User: The target is a sensory rhodopsin transducer from Actinomycetes, possibly just one domain of it: MPTNETPPTQQIPGTRHTWWFPDGDLPEPVEGDRFVSHEALIVLNPAKQSSRLRLTFYWTDRPPTSFDHDIVVEGERVRCLRLDRLQDLGIDFTIPFRTQYAIRLDSSVPVFCQYGRLDSVQANLALMAAPSFG
The starting binder is this nanobody: QVQLVESGGGLVQAGGSLRLSCTASGYFSYMLITAWYRQAPGKERELVAAIFAGGDTFYADSVKGRFTISRDNTKNTVSLQMDSLKPEDTAVYYCNAFAWGLETPDVEEFWGQGTQVTVSS

The two are predicted to dock like this:
């Protein structure tokens, strides 16, 4: 509807309802290390309305895993979704270490999303940001 | 412990400029996302701008074209250049970040204490 008749729910440029991150790999913890390796999705909801998020994991050797559970990001807020701490998000599931997986994030209100991996076994801490395909 | 230190606020005439800075102490190698929020008296806190570790940026419509967010990773600093300021920009500006710490192995949310920006007409 390319008109001014209805105030558009104007999608903020760069936000999407669906984000794909195809290169997940949760590093194994290193005993005695002060830093724990982990992966996270950093979600910015720039809209005024809350956004309800759903995660789906895709594996190399089994059917996808999804959950009937909304993760909420309030309007104009950032939330860090720790993939090594899904229980903090209300999801009773643990991603096995050293398992290749892909992530789909769906949102009711479009969001920005960035995948990050902190790998504590490297000499320097590293953040990887991966583009989404969609 | 990570602490965010804001600076650069003050009083300025309409049409003027200010540059806010937010510096993380405690030696984070990276801030995953840094955002500026503002809150005017009697109003809800609103998101103004954000910058991701990957460089992507967001600007609220009310400031787009006038404000520029930028990052200096060598100083662990995020800045908000505010040009063409209007009385409506008067607010306390807060820095917000999600970051990893060298002394804290977790990703946590941090807020600065806020810096006042006052734009006189």
């Amino acid at each position: 509807m390319p008109t001014n008749e209805t105030p558009p729910t104007q999608q903020i440029p760069g936000t999407r309802h669906t984000w794909w991150f195809p290169d997940g790999d949760l590093p194994e913890p290193v005993e005695g290390d002060r830093f724990v390796s982990h992966e996270a999705l950093i979600v910015l909801n720039p809209a005024k309305q809350s956004s309800r998020l759903r995660l789906t994991f895709y594996w190399t050797d089994r059917p996808p895993t999804s959950f009937d559970h909304d993760i909420v990001v309030e309007g104009e807020r950032v939330r860090c979704l720790r993939l090594d701490r899904l229980q903090d998000l209300g999801i009773d599931f643990t991603i096995p270490f050293r398992t290749q997986y892909a992530i789909r994030l769906d949102s009711s209100v479009p969001v920005f999303c960035q995948y990050g991996r902190l790998d504590s076994v490297q000499a320097n801490l590293a953040l990887m940001a991966a583009p989404s395909f969609g | 412990q990570v602490q965010l230190v804001e600076s650069g606020g003050g009083l300025v005439q309409a049409g003027g400029s200010l540059r806010l800075s937010c510096t993380a102490s405690g030696y984070f190698s990276y801030m995953l996302i840094t955002a500026w929020y503002r809150q005017a008296p009697g109003k809800e806190r609103e998101l103004v701008a954000a910058i991701f570790a990957g460089g992507d940026t967001f600007y609220a419509d009310s400031v787009k074209g006038r404000f520029t967010i930028s990052r200096d990773n060598t100083k662990n600093t995020v800045s908000l250049q505010m040009d063409s300021l209007k009385p409506e920009d008067t607010a306390v500006y807060y820095c917000n970040a999600f970051a990893w710490g060298l002394e804290t192995p977790d990703v946590e949310e941090f807020w600065g204490q806020g810096t006042q920006v006052t734009v006189s007409s």
Where does it sit?

Reply: All structures and binding effects here are computed predictions, not measurements. Numbering is sequential along each chain, with no antibody scheme.

The nanobody covers several target strands and adjoining loops. Its L32, I33, F52 and F58 lie across a hydrophobic surface that includes target I42, L44, V78 and F112, while framework residues Y37 and L47 hydrogen-bond to target E76. In CDR3, W100 rests against target H38 and L118, and D106 forms salt bridges with target R82 and R85.

User: Binder A53, in CDR2, touches target L127. Where does A to S at position 53 land relative to the starting design?

Reply: On par in the predictions, so alanine stays. Serine trades that contact for a hydrogen bond to target Q114, apparently an even exchange.

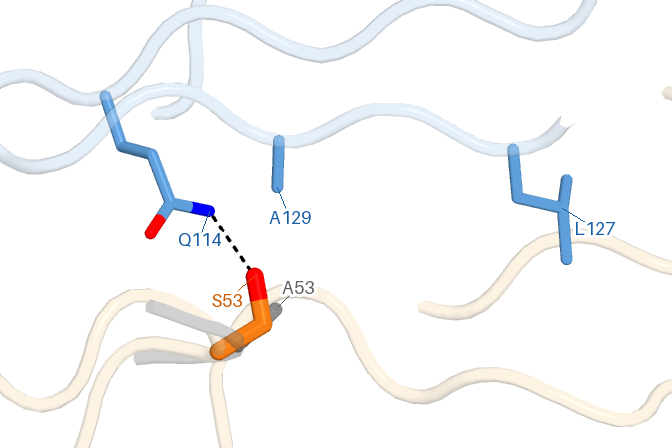
A to S at position 53, with the old side chain gray, the new one orange, and target Q114, L127 and A129 blue. In every panel, a dashed line is a polar contact in that particular model; the text follows the consensus of the predictions, so the two can differ.

User: Binder D56, also in CDR2, has no steady target contact. Evaluate the effect of D to T at position 56 on affinity.

Reply: Predicted affinity increases, and this becomes the best design so far. Threonine settles against target F112, whose aromatic ring probably suits an uncharged neighbor with a methyl group better than a carboxylate.

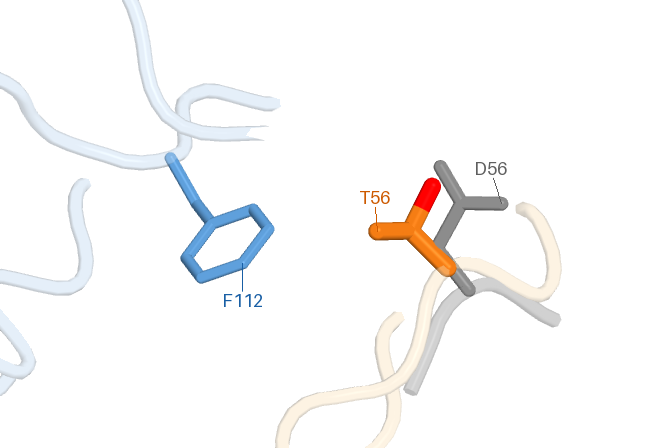
D to T at position 56, beside target F112.

User: Binder Y30, in CDR1, touches target L125 and L127 in the starting design but has no stable partner now. Is Y to R at position 30 beneficial, detrimental or neutral?

Reply: Neutral, as modelled, so tyrosine remains. Arginine only grazes target L125, and neither residue seems to contribute much.

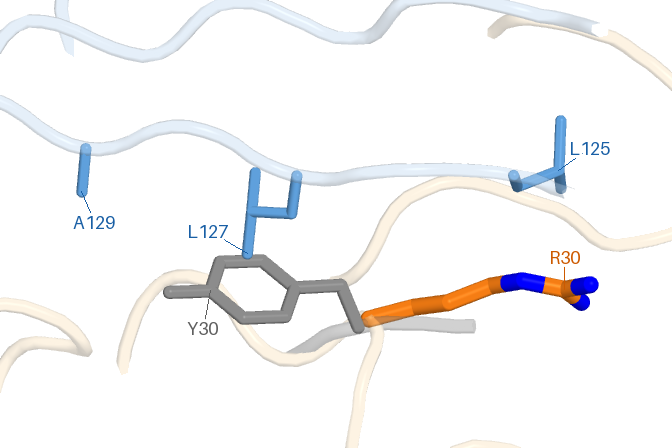
Y to R at position 30, with target L125, L127 and A129.

User: Binder T104, in CDR3, makes no lasting contact. With T to K at position 104, does the variant bind less or more avidly?

Reply: Equally avidly, by prediction, and threonine stays. Lysine finds no partner either, probably because the target is out of reach.

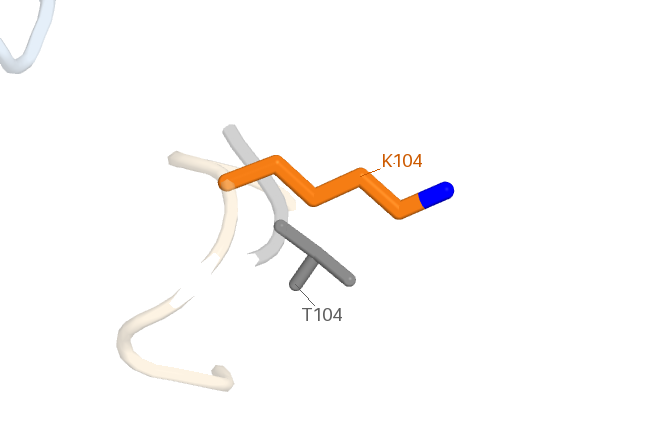
T to K at position 104, with no target residue close enough to draw.

User: Where does Y to T at position 30, replacing that unengaged binder tyrosine, land relative to the best design so far?

Reply: Level with it in the predictions, and it is not adopted. Threonine just brushes target L127, suggesting that this design does not depend on a ring here.

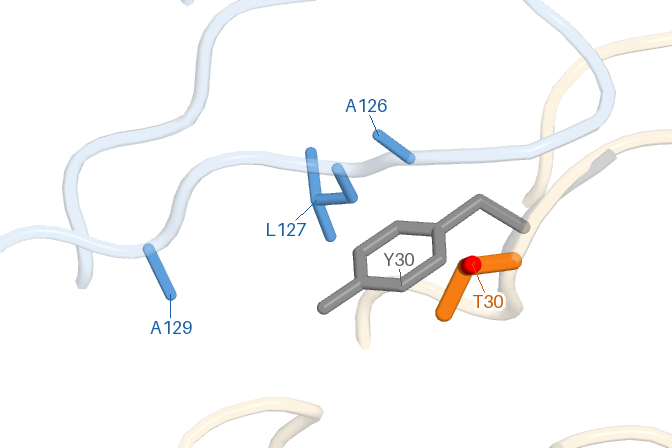
Y to T at position 30, with target A126, L127 and A129.

User: Binder L102, in CDR3, leans on target F35. How does L to R at position 102 affect affinity?

Reply: There is no discernible effect on computed affinity, so leucine stays. Arginine hardly reaches target F35, which implies that the leucine contact is worth little.

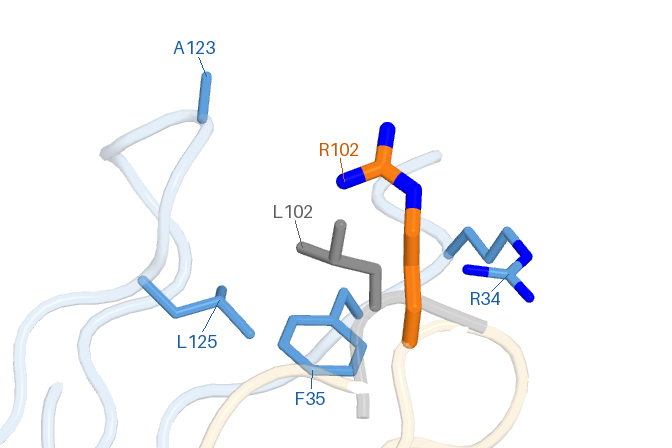
L to R at position 102, with target R34, F35, A123 and L125.

User: Binder I33, in CDR1, nestles among target I42, L44 and V78. Choose a label for I to T at position 33: beneficial, detrimental or neutral.

Reply: Strongly detrimental in the predictions, so isoleucine is kept. The variant cannot be placed reliably on the target. A smaller, polar side chain probably leaves a gap among these hydrophobic residues and buries a hydroxyl without a partner.

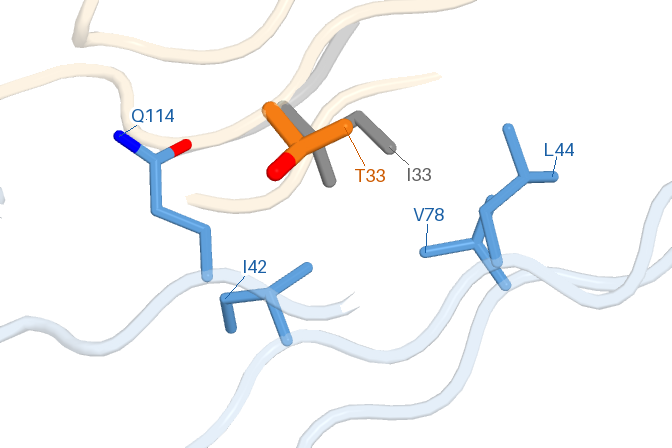
I to T at position 33, with target I42, L44, V78 and Q114.

User: Binder F98, in CDR3, covers target V78 and C80. Does F to W at position 98 make binding less or more avid?

Reply: Predicted binding is about equally avid, and phenylalanine stays. Tryptophan covers the same pair, while binder P105 picks up target F35. The larger ring seems to fit without adding much.

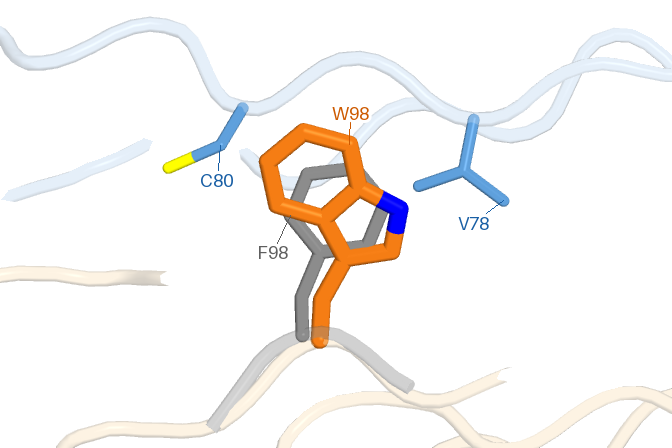
F to W at position 98, with target V78 and C80.

User: Binder F52, in CDR2, contacts target I42, L44, F112 and Q114. Where does K in its place, F to K at position 52, land?

Reply: Far below the best design so far, by prediction, so it is dropped. No trustworthy binding arrangement emerges. Lysine likely gives up the ring's broad packing while bringing a charge onto a mostly nonpolar surface.

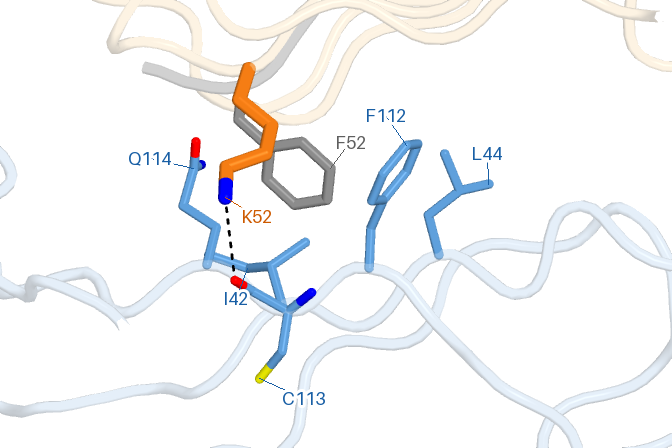
F to K at position 52, with target I42, L44, F112 and Q114.

User: Binder L32, in CDR1, touches target I42. Evaluate the effect of L to Y at position 32 on affinity.

Reply: Predicted affinity increases greatly, and Y32 joins T56 in the best design so far. Tyrosine keeps the contact with target I42, extends to H38 and G116, and hydrogen-bonds to H38, with a backbone hydrogen bond to Q114 as well.

CDR3 adjusts too: binder W100 and P105 gain target F35, and binder L102 gains target R34, while binder V107 loses target C80. The longer, hydroxyl-tipped side chain plausibly fills space that leucine cannot reach, though the CDR3 changes may contribute.

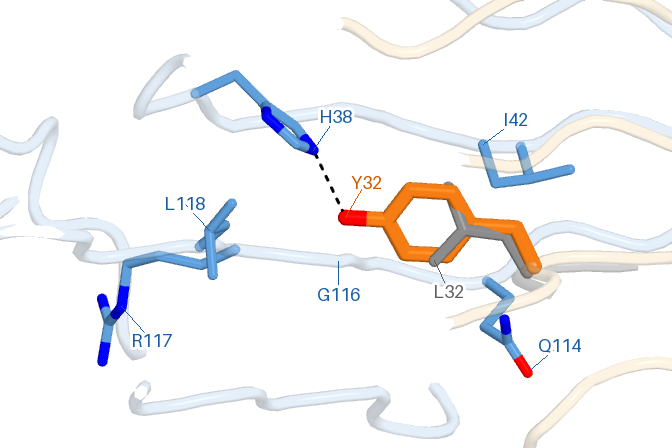
L to Y at position 32, with target H38, I42, Q114 and G116.

User: Binder T56 sits against target F112. Is T to M at position 56 beneficial, detrimental or neutral?

Reply: Neutral, as computed, so threonine is retained. Methionine lies against target Q114 instead. The earlier gain may therefore reflect losing aspartate's charge or making some modest contact, more than a specific fit to target F112.

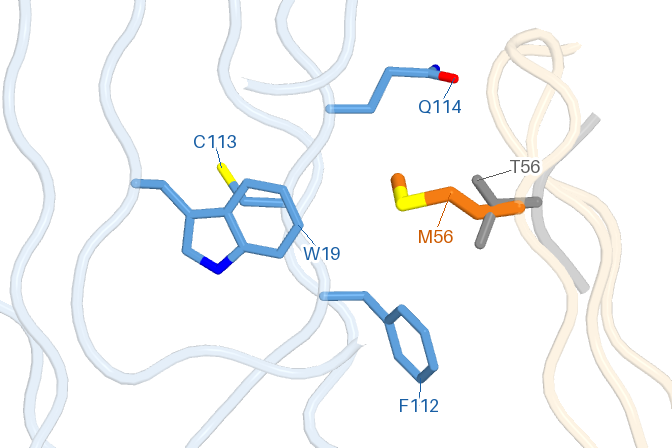
T to M at position 56, with target W19, F112, C113 and Q114.

User: With Y32 in place, binder Y30 still lacks a steady contact. Does Y to R at position 30 now make binding less or more avid?

Reply: Less avid, the predictions say, so tyrosine stays. Arginine skims target L127, and binder F98 gains target R79. These contacts do not explain the decline, but a substitution that is neutral in one design can evidently be costly in another.

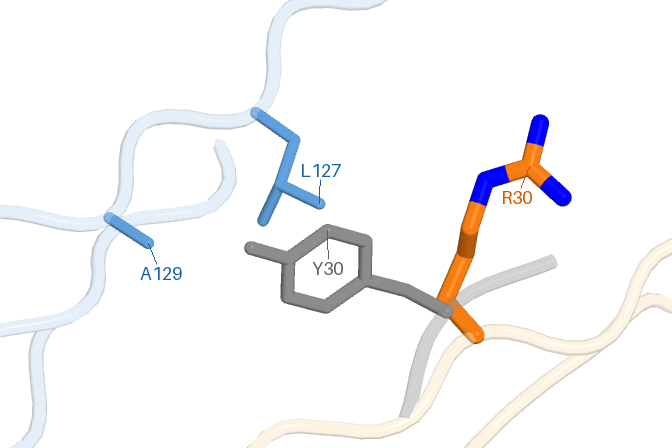
Y to R at position 30, with target L127 and A129.

User: Binder F58, in CDR2, spans target I12, L44, P46 and F112. Where does F to L at position 58 land relative to the best design so far?

Reply: Far below it in the predictions, and phenylalanine is kept. The variant's position on the target is uncertain. Leucine is hydrophobic too, so the ring's reach and flat shape probably matter for bridging these residues.

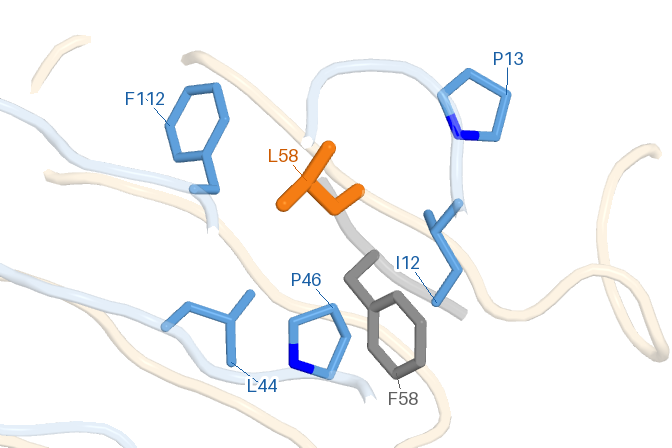
F to L at position 58, with target I12, L44, P46 and F112.

User: Binder Y32 touches target H38, I42 and G116, with hydrogen bonds to H38 and, through the backbone, Q114. What does Y to Q at position 32 do to affinity?

Reply: Modelled affinity decreases sharply, so tyrosine stays. Glutamine retains only target I42. Binder F98, W100 and L102 lose target C80, F35 and R34, respectively, although binder P105 gains a backbone hydrogen bond to target R82 and binder V107 regains target C80. A flexible polar group apparently cannot replace a rigid ring that both packs and positions a hydroxyl.

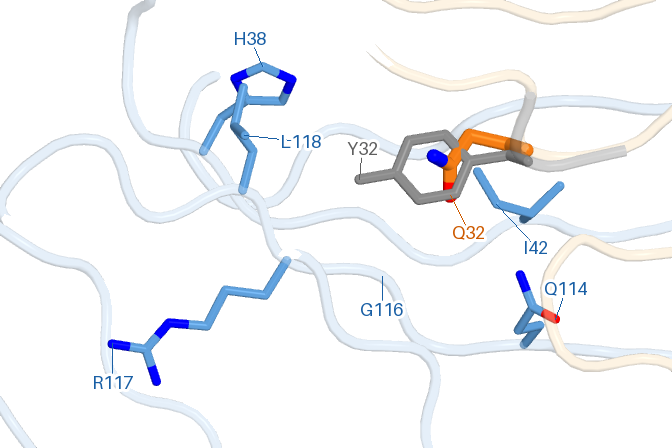
Y to Q at position 32, with target H38, I42, Q114 and G116.

User: Binder F98 rests on target V78 and C80. Label F to I at position 98 as beneficial, detrimental or neutral.

Reply: Neutral, by prediction, and it is not carried forward. Isoleucine holds both contacts and adds target I42 and R79, while binder F58 loses target L44. With tryptophan also tolerated, this position seems to accept hydrophobic side chains of varied shape.

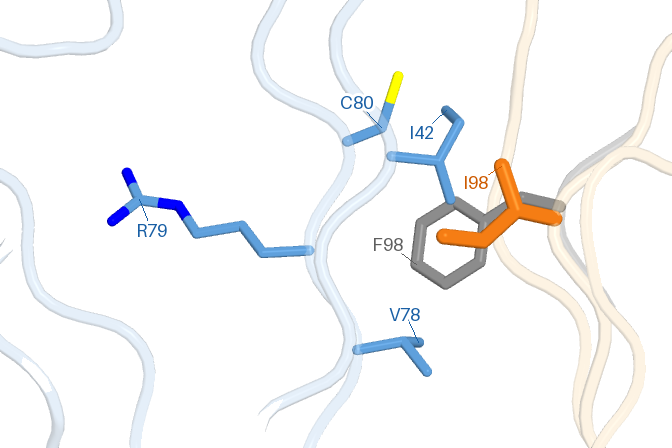
F to I at position 98, with target I42, V78, R79 and C80.

User: Binder F52 still meets target I42, L44, F112 and Q114. With F to R at position 52, does the variant bind less or more avidly?

Reply: Much less avidly, as predicted, so it is set aside. There is no dependable pose from which to read contacts. As with lysine, a charged side chain probably suits this hydrophobic patch poorly.

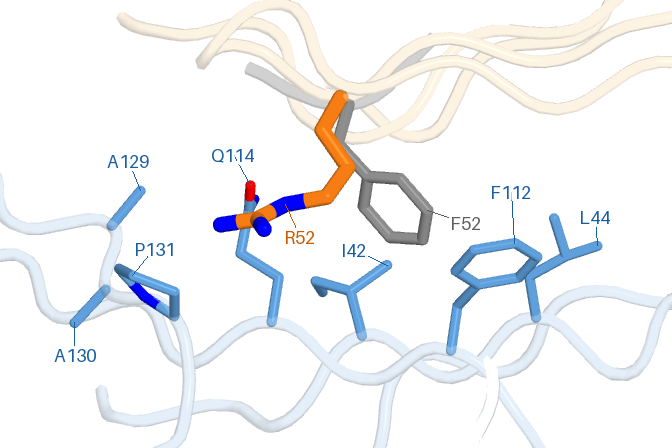
F to R at position 52, laid onto the earlier design's pose, with target I42, L44, F112 and Q114.

User: Where does F to V at position 52, facing those same target residues, land relative to the best design so far?

Reply: Far below it, as computed, so phenylalanine remains. Again the binder has no convincing placement. Valine is uncharged, which suggests that losing the large ring is damaging in itself.

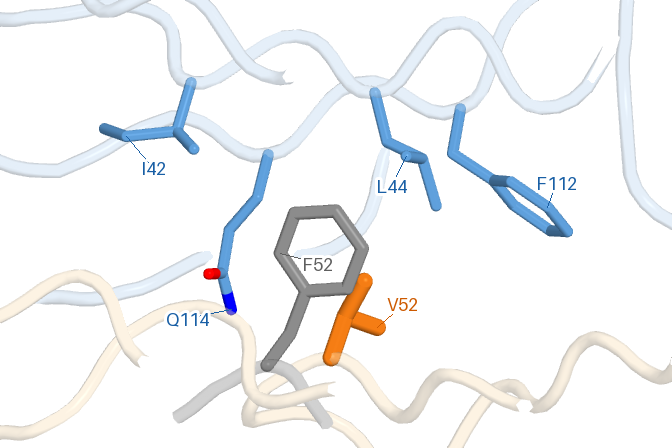
F to V at position 52, with target I42, L44, F112 and Q114.

User: At that same patch, evaluate the effect of F to Y at position 52 on affinity.

Reply: No discernible effect is predicted, and phenylalanine stays. Tyrosine lies against target I42, F112 and Q114 and hydrogen-bonds to the backbone of target I42 and L44, while binder G54 loses its backbone hydrogen bond to target Q114. The ring likely preserves the fit, and the new bonds may only offset the lost one and the cost of burying a hydroxyl.

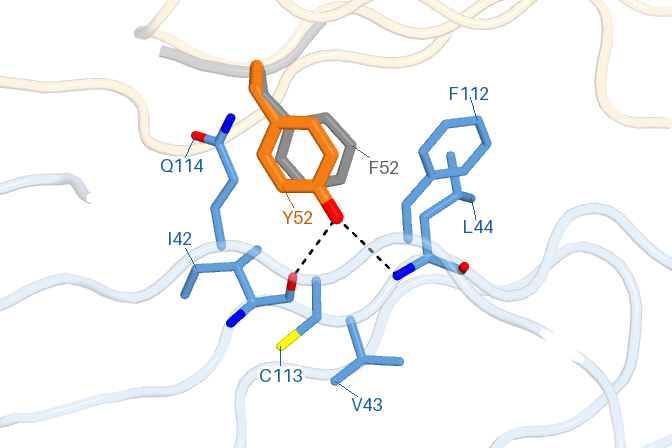
F to Y at position 52, with target I42, L44, F112 and Q114.

User: Which design is best overall?

Reply: The one combining D to T at position 56 with L to Y at position 32. It is predicted to bind far better than the starting nanobody, and its interface is modelled with confidence.

Its sequence is: QVQLVESGGGLVQAGGSLRLSCTASGYFSYMYITAWYRQAPGKERELVAAIFAGGTTFYADSVKGRFTISRDNTKNTVSLQMDSLKPEDTAVYYCNAFAWGLETPDVEEFWGQGTQVTVSS

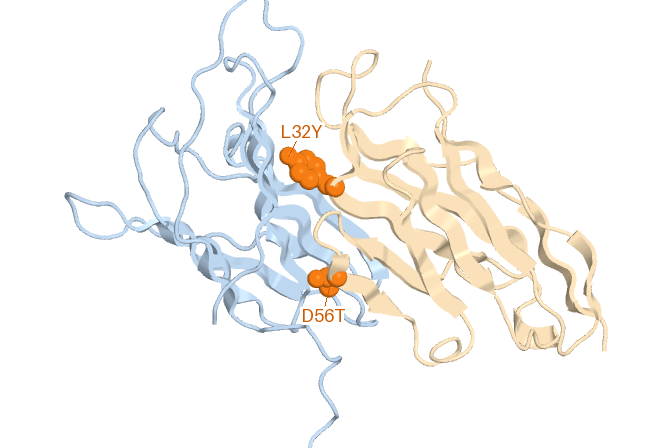
The whole final complex, with the target pale blue, the binder pale orange and the side chains that differ from the start as orange spheres.

User: What does this target want from a binder?

Reply: The predictions favor a largely aromatic core over target I42, L44 and F112. On the binder, that means tyrosine at 32 to reach target H38, a hydrophobic residue such as isoleucine at 33, phenylalanine or tyrosine at 52, and phenylalanine at 58.

Around that core, they favor uncharged threonine or methionine at binder position 56 and accept phenylalanine, tryptophan or isoleucine at 98. The framework hydrogen bonds to target E76 and the salt bridges from binder D106 persist, though no variant tests their worth. The substitutions at binder positions 53, 102 and 104 make little predicted difference.

The predictions argue against charged or small side chains at binder position 52, threonine at 33, leucine at 58, glutamine at 32 and, once Y32 is present, arginine at 30.